# Minibinder design against a putative pre-16S rRNA nuclease from Eubacteriales

Target (putative pre-16S rRNA nuclease, possibly a single domain of it): MKIMSVDYGDARTGIAFCDKNEILATAFATINESYQPKLIEKIKEIISSQNPEMIVIGLPRNMDGSYGFRCEKCKQLGEELKKEIDIPVEYEDERLTTVIAHDILSNNNVKGKKRKANVDAVSAVVILQSFIDKRKSN

Starting binder (65 residues): DIEILEKYSDEELFELAYYYQRLEKEGRKLTPEQRRIHEKAIEVYERRNGLPPGELENIINKLLQ

Backbone model:
């Protein structure tokens, strides 16, 4: 399937796609929008132009496995999106390990070039890569 | 094609490498395709950042301990 992932953020939302062979997730865009109704309209424009067969929304978990406030906003986005599109919307549990690893790399490697926005876009890739890898484990 | 990884950002390459090394640490066996993705992501990142071969892989292994 051609699958689109959404990594919701309060200010920036990352979008990634895989091809129909579900081998490799690739970053597509970052949407700068904090207002969910407008964000949904922008997501629908991407869906209309790119024609994914499925949407995957990341559900960030705390390291203890609990759901936080960010996860509730991700679920809210997904449930509203389901009302407006005809393709399946799925959720992918995401642990904070990827975010923590980015913070560690930024602190330890090269500090002058790191941007918060790049972290958001990269998270959409890993959400999708994890999802498609699980589908192949059958 | 795996060569598309040449177009990925450093952050995307790092995340893919970290993800696959975490899977191996958890006992998952990578498929040949997944291993090629992992190895290519490491190689591209190390080359772009002037790191010795294997250095990123070692950094990630220490982060996963």
């Amino acid at each position: 399937m051609k699958i689109m992932s959404v990594d919701y953020g309060d200010a920036r939302t990352g979008i990634a796609f895989c091809d129909k062979n579900e081998i490799l997730a690739t970053a597509f865009a970052t949407i700068n929008e904090s207002y969910q109704p407008k964000l949904i309209e922008k997501i629908k424009e991407i869906i209309s132009s790119q024609n994914p067969e499925m949407i995957v929304i990341g559900l960030p978990r705390n390291m203890d496995g609990s759901y936080g406030f960010r996860c509730e906003k991700c679920k809210q986005l997904g449930e509203e999106l389901k009302k407006e599109i005809d393709i399946p919307v799925e959720y992918e549990d995401e642990r904070l390990t990827t975010v923590i690893a980015h913070d560690i790399l930024s602190n330890n490697n090269v500090k002058g070039k790191k941007r918060k926005a790049n972290v958001d876009a990269v998270s959409a890739v890993v959400i999708l890569q994890s999802f498609i890898d699980k589908r192949k484990s059958n | 094609d795996i060569e598309i990884l040449e177009k990925y950002s450093d952050e995307e390459l790092f995340e893919l490498a970290y993800y696959y090394q975490r899977l191996e640490k958890e006992g998952r066996k990578l498929t040949p395709e997944q291993r090629r993705i992992h190895e290519k992501a490491i190689e591209v990142y190390e080359r772009r950042n002037g790191l010795p071969p294997g250095e990123l892989e070692n950094i990630i292994n220490k982060l996963l301990q």

Every structure and outcome here reflects how a computational model sees the interface, and none comes from a lab measurement.

Trial 1. L16E, in the binder's second helix, is predicted to be damaging. It replaces a hydrophobic side chain with an acidic one. The model cannot place either the starting design or the variant on the target with confidence, so there are no reliable contacts to explain the decline. The starting design remains the best design so far.

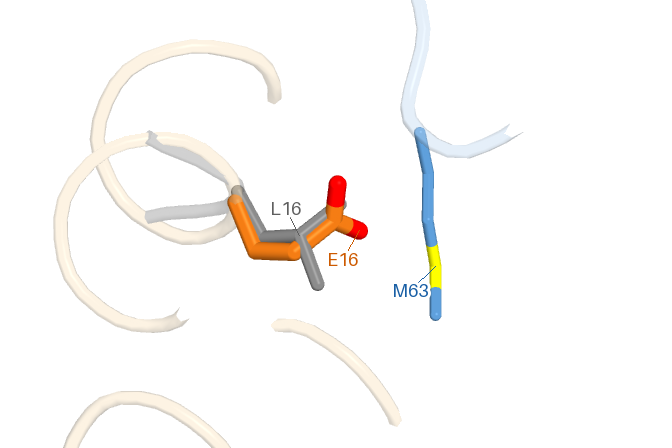
L16E near target M63, with the old binder laid onto the new pose, the old side chain in gray, the new one in orange and the target residue in blue. These views use one predicted model apiece and draw its polar contacts as dashes; only those that persist from model to model count as bonds in the text.

Trial 2. L63I, in the binder's fourth helix, is predicted to be tolerated. Isoleucine matches leucine in size and hydrophobicity but branches closer to the backbone. The binder's position on the target stays uncertain, and the substitution is not kept.

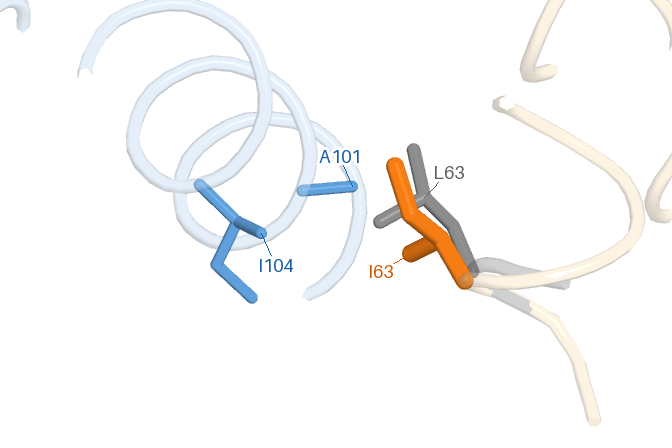
L63I with target A101 and I104.

Trial 3. Y20R gives a poorer predicted binder. An aromatic ring on the second helix gives way to a flexible, positively charged side chain. Neither version docks convincingly, so the loss cannot be traced to a contact, and Y20 stays.

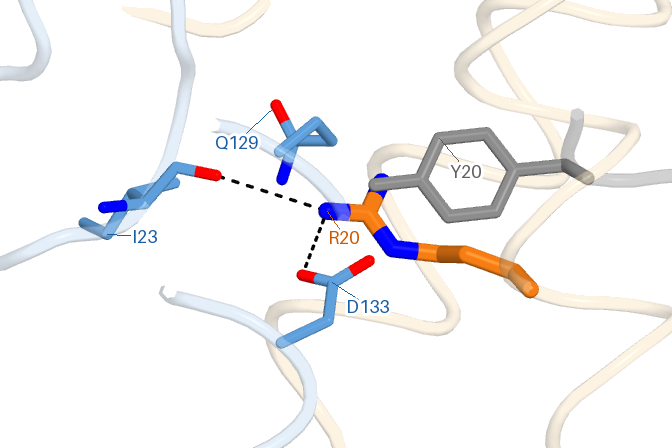
Y20R with target I23, Q129 and D133.

Trial 4. S9G is expected to make little difference. Glycine removes a hydroxyl and allows more backbone freedom in the loop before the second helix. The model still finds no dependable pose, and the starting design is retained.

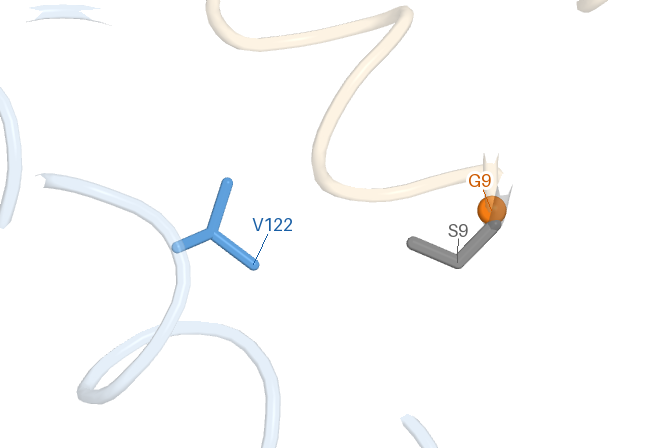
S9G with target V122.

Trial 5. E15A makes the design far more likely to bind, by the model. The binder now settles into a defined pose, with A15 on its second helix lightly touching target I100, V122 and V126. These helical residues form a hydrophobic patch, where a glutamate would probably have to shed water with no charged partner to compensate. Since the alanine makes so little contact, the gain seems to come mainly from removing that obstacle. This variant becomes the best design so far.

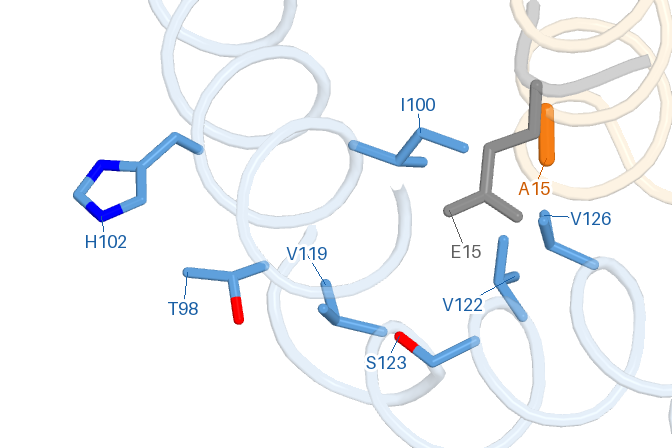
E15A with surrounding target residues, including I100, V122 and V126.

Trial 6. Y20D is expected to hurt badly. In the best design so far, binder Y20 hydrogen bonds to Q129 and D133 on a target helix, and with aspartate the model loses confidence in the whole pose. Aspartate is probably too short to reach the same partners, and it would bring a negative charge toward D133. Y20 is kept.

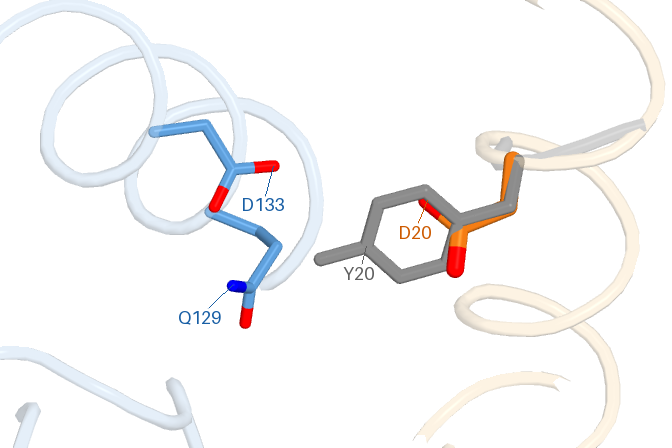
Y20D with target Q129 and D133, the variant laid onto the earlier design's pose.

Trial 7. D10N is predicted to be tolerated. Binder D10, at the start of the second helix, forms a salt bridge with target K111, whereas the neutral asparagine has no stable partner on the target. The ion pair apparently contributes little, as is common for those exposed to water. The substitution is not carried forward.

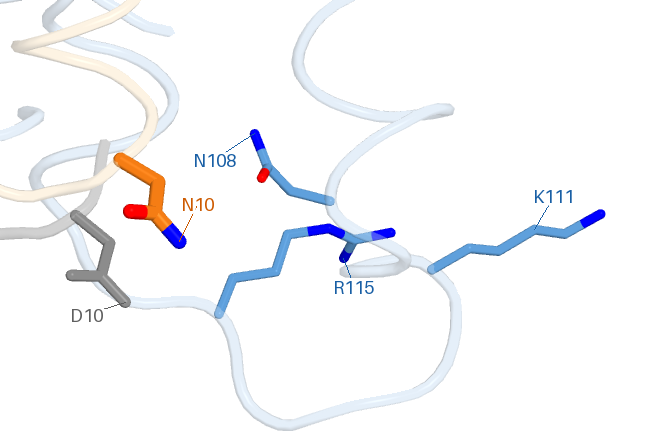
D10N with target N108, K111 and R115.

Trial 8. Q34M is predicted to be advantageous. Glutamine at this position in the binder's third helix only grazes target D133, while methionine packs against it. A flexible nonpolar side chain may fit more snugly here, beside the aspartate that binder Y20 already holds by a hydrogen bond. The best design so far now carries E15A+Q34M.

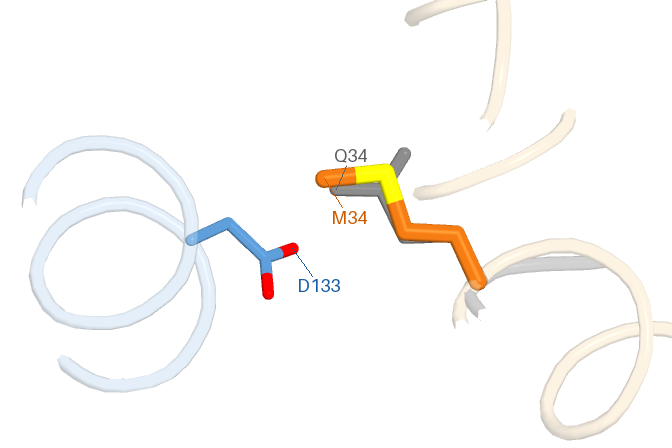
Q34M with target D133.

Trial 9. With Y8F, the design is less likely to bind, by the model. Y8, in a binder loop, lies against A25 and T26 of a target strand and hydrogen bonds to the backbone of A25. Phenylalanine rests on target L24 and T26 but cannot make that bond. The two side chains differ only by a hydroxyl, which suggests that this group anchors the ring to the strand. Y8 stays.

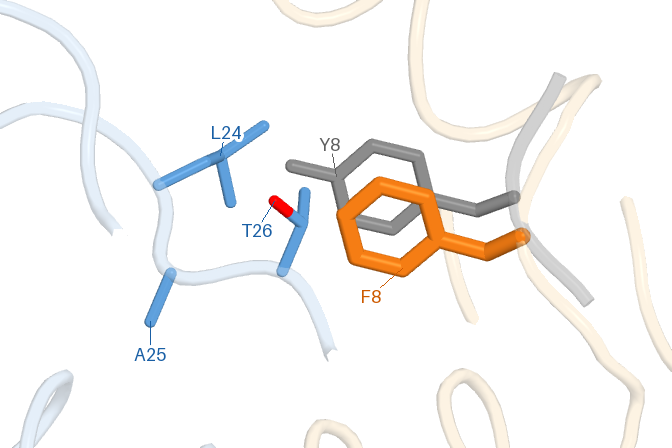
Y8F with target L24, A25 and T26.

Trial 10. I42V leaves predicted binding about the same. Neither side chain at this position in the third helix makes lasting contact with the target, which is consistent with the loss of a single carbon going unnoticed. The best design so far is unchanged.

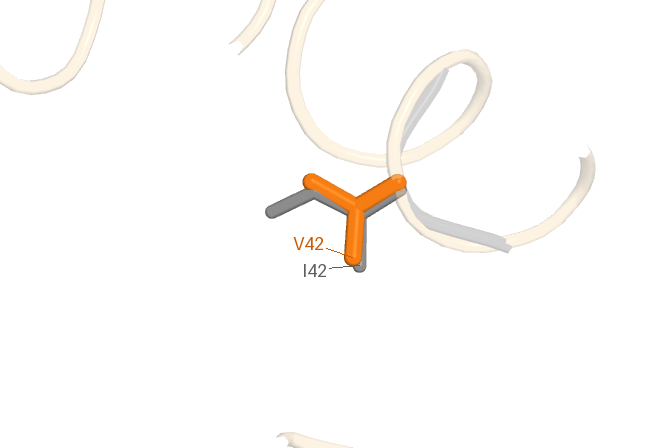
I42V, with no target residue close enough to be drawn.

Trial 11. Y19N yields a much poorer predicted binder. Y19, on the second helix, packs against target Q129 and S130 and hydrogen bonds to D133, but asparagine only brushes S130 and D133. The pose shifts: binder Y20 gains packing on D133, while binder Y8 loses its packing on target A25 and binder E33 loses its salt bridge with target K136. The ring's bulk and reach seem to set how the binder sits, so that shrinking it disturbs distant contacts too. The substitution is dropped.

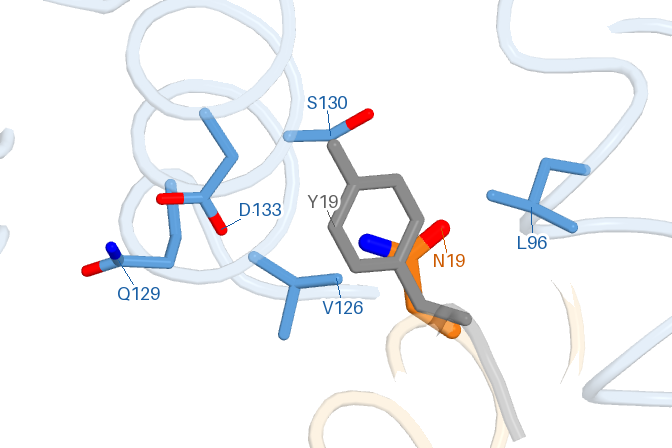
Y19N with target L96, V126, Q129, S130 and D133.

Trial 12. L16A is predicted to be severely damaging. Binder L16 packs against target Q129, and with alanine in its place the model no longer finds a convincing pose. Together with the decline for L16E in trial 1, this suggests that the position needs a side chain that is both sizeable and nonpolar. L16 is retained.

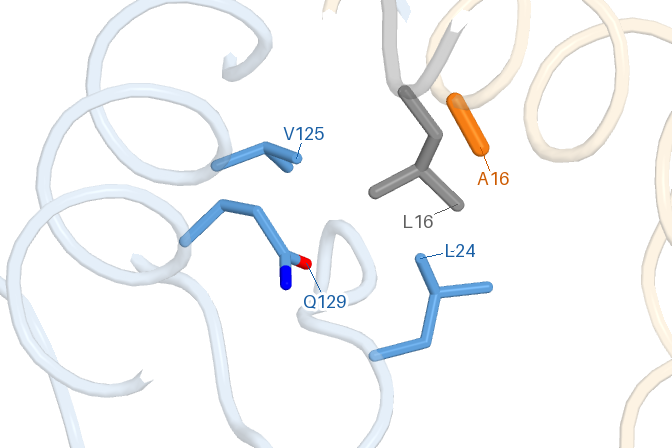
L16A with target L24, V125 and Q129.

Trial 13. R22L is expected neither to help nor to hurt. Arginine and leucine at this second-helix position both pack on L96 in a target loop, so the arginine's hydrocarbon stem may matter more than its charge. The variant also gains a salt bridge from binder E26 to target R95 and packing of binder L63 on target N107, without a net predicted benefit. R22 stays.

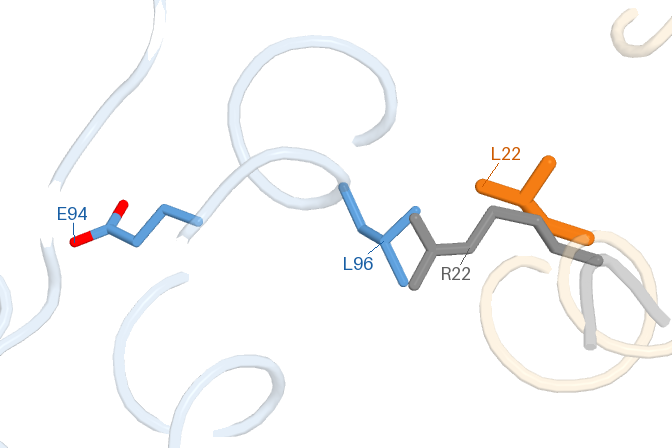
R22L with target E94 and L96.

Trial 14. I37A is expected to hurt. I37, on the binder's third helix, packs against L24 in a target loop, and alanine is too short to keep that hydrophobic contact. Binder E33, one turn away, also loses its packing on target I23 and its salt bridge with K136. The isoleucine probably helps hold this part of the helix against the target, and it is kept.

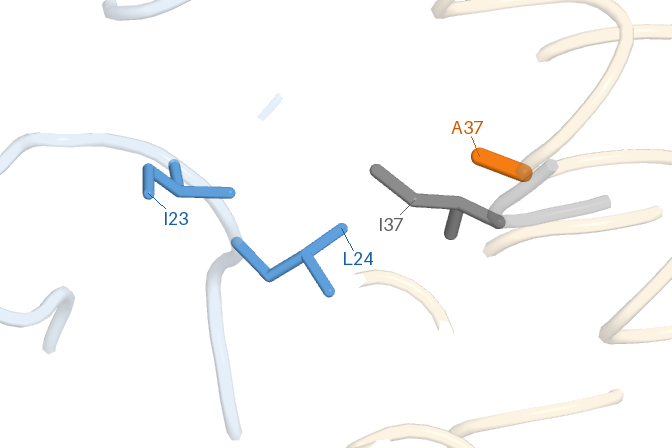
I37A with target I23 and L24.

Trial 15. M34K is a poorer predicted binder than the best design so far. Like methionine, lysine packs on target D133, and it adds a salt bridge to it. However, it also places a positive charge close to target K136, and binder E33 no longer packs on target I23. Repulsion and lost packing may outweigh the new ion pair, a reminder to check the charges surrounding any salt bridge. M34 remains.

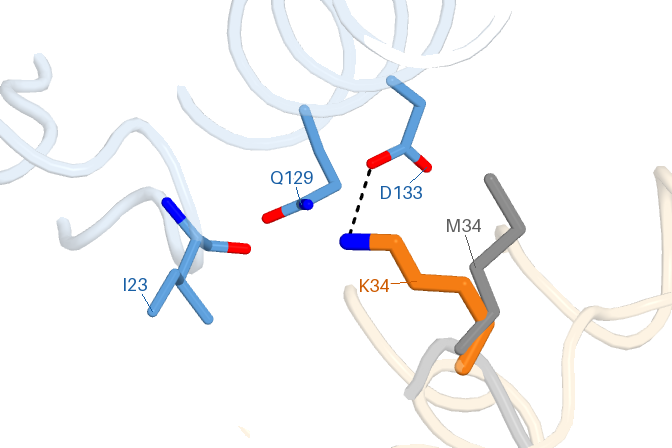
M34K with target I23, Q129 and D133.

Trial 16. Y20L makes the design far less likely to bind, by the model. Leucine offers hydrophobic bulk but cannot reproduce the tyrosine's hydrogen bonds to target Q129 and D133, and the pose becomes uncertain. Arginine, aspartate and leucine have all fallen short here, which points to a need for the combination of a rigid ring and a hydroxyl at its tip. Y20 stays.

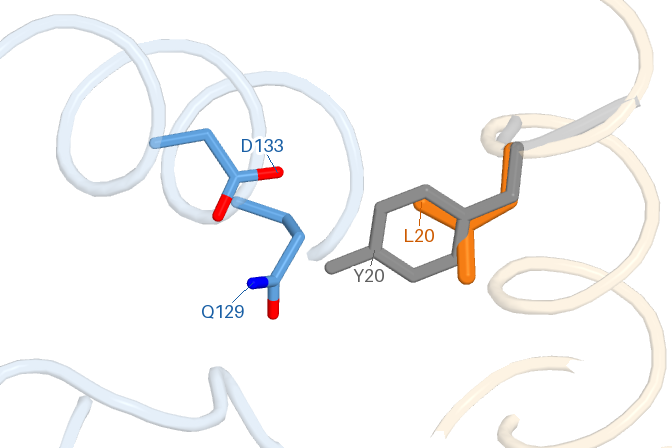
Y20L with target Q129 and D133, the variant laid onto the earlier design's pose.

Trial 17. Y18A is expected to help. Y18, on the second helix, packs against target L96 and I104, whereas alanine just touches I100. Despite that local loss, new packing appears elsewhere: binder F14 on target V110, binder Y20 on target D133, and binder E26 on target L96. The large ring may have been propping the helix away from the surface, so that removing it lets other residues settle closer. Y18A joins E15A+Q34M in the best design so far.

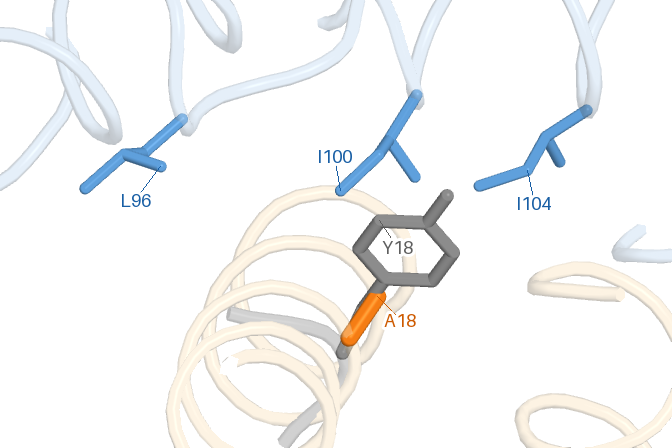
Y18A with target L96, I100 and I104.

Trial 18. A18V is predicted to be damaging. Valine makes only glancing contact with target I100 and D103. Binder F14 trades its packing on target V110 for N107, binder E12 loses its packing on target A27, and binder Y19 loses its packing on target V126. As with tyrosine, a side chain larger than alanine seems to disturb the seating of the helix, and valine's lower helix propensity may also contribute. A18 is kept.

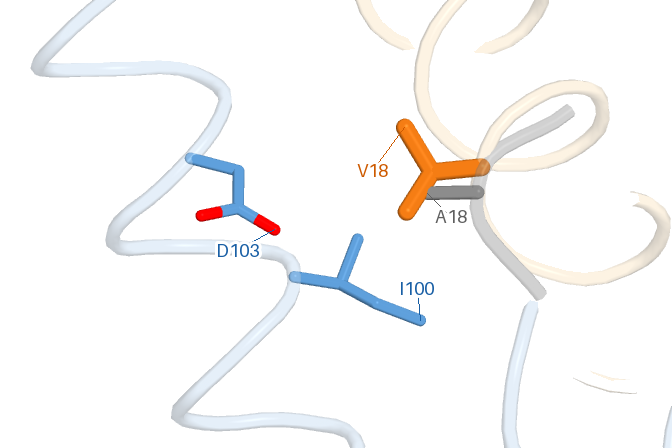
A18V with target I100 and D103.

The best design overall carries E15A+Y18A+Q34M. It is a far better predicted binder than the starting design, and the model is confident in its interface.

Final binder: DIEILEKYSDEELFALAAYYQRLEKEGRKLTPEMRRIHEKAIEVYERRNGLPPGELENIINKLLQ

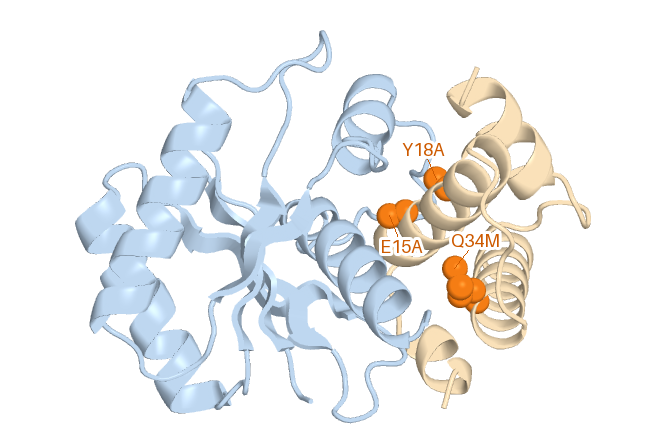
The final complex, with the target in pale blue, the binder in pale orange and the side chains that differ from the start as orange spheres.

Against this target, the predictions favor a binder whose second helix lies close to the surface and presents large side chains toward the target helix spanning V122 to D133. Binder L16, Y19 and Y20 carry this part of the interface. Position 16 favors a sizeable hydrophobic residue against target Q129. Tyrosine at 19 packs on target T97, V126, Q129 and S130 and hydrogen bonds to D133, while tyrosine at 20 hydrogen bonds to Q129 and D133. Facing the hydrophobic patch around target I100, the predictions favor small side chains, with alanine at both 15 and 18.

Supporting contacts surround this center. The model prefers tyrosine at binder position 8 for its hydrogen bond to the target A25 backbone, isoleucine at 37 against target L24, and methionine at 34 against target D133. In the final model, binder F14 also packs on target I104 and V110, binder E12 hydrogen bonds to target T26 and the A27 backbone, and binder E33 pairs with target K136, though none of these binder residues was itself substituted. Positions 10, 22 and 42 tolerate the substitutions tried, as did 9 and 63 before the binder had a defined pose.

The predictions disfavor an acidic residue at binder position 15 or 16, added bulk at 18, and a positive charge at 34 near target K136. They also argue against trimming L16, Y19 or I37, replacing Y20, or removing the hydroxyl from Y8.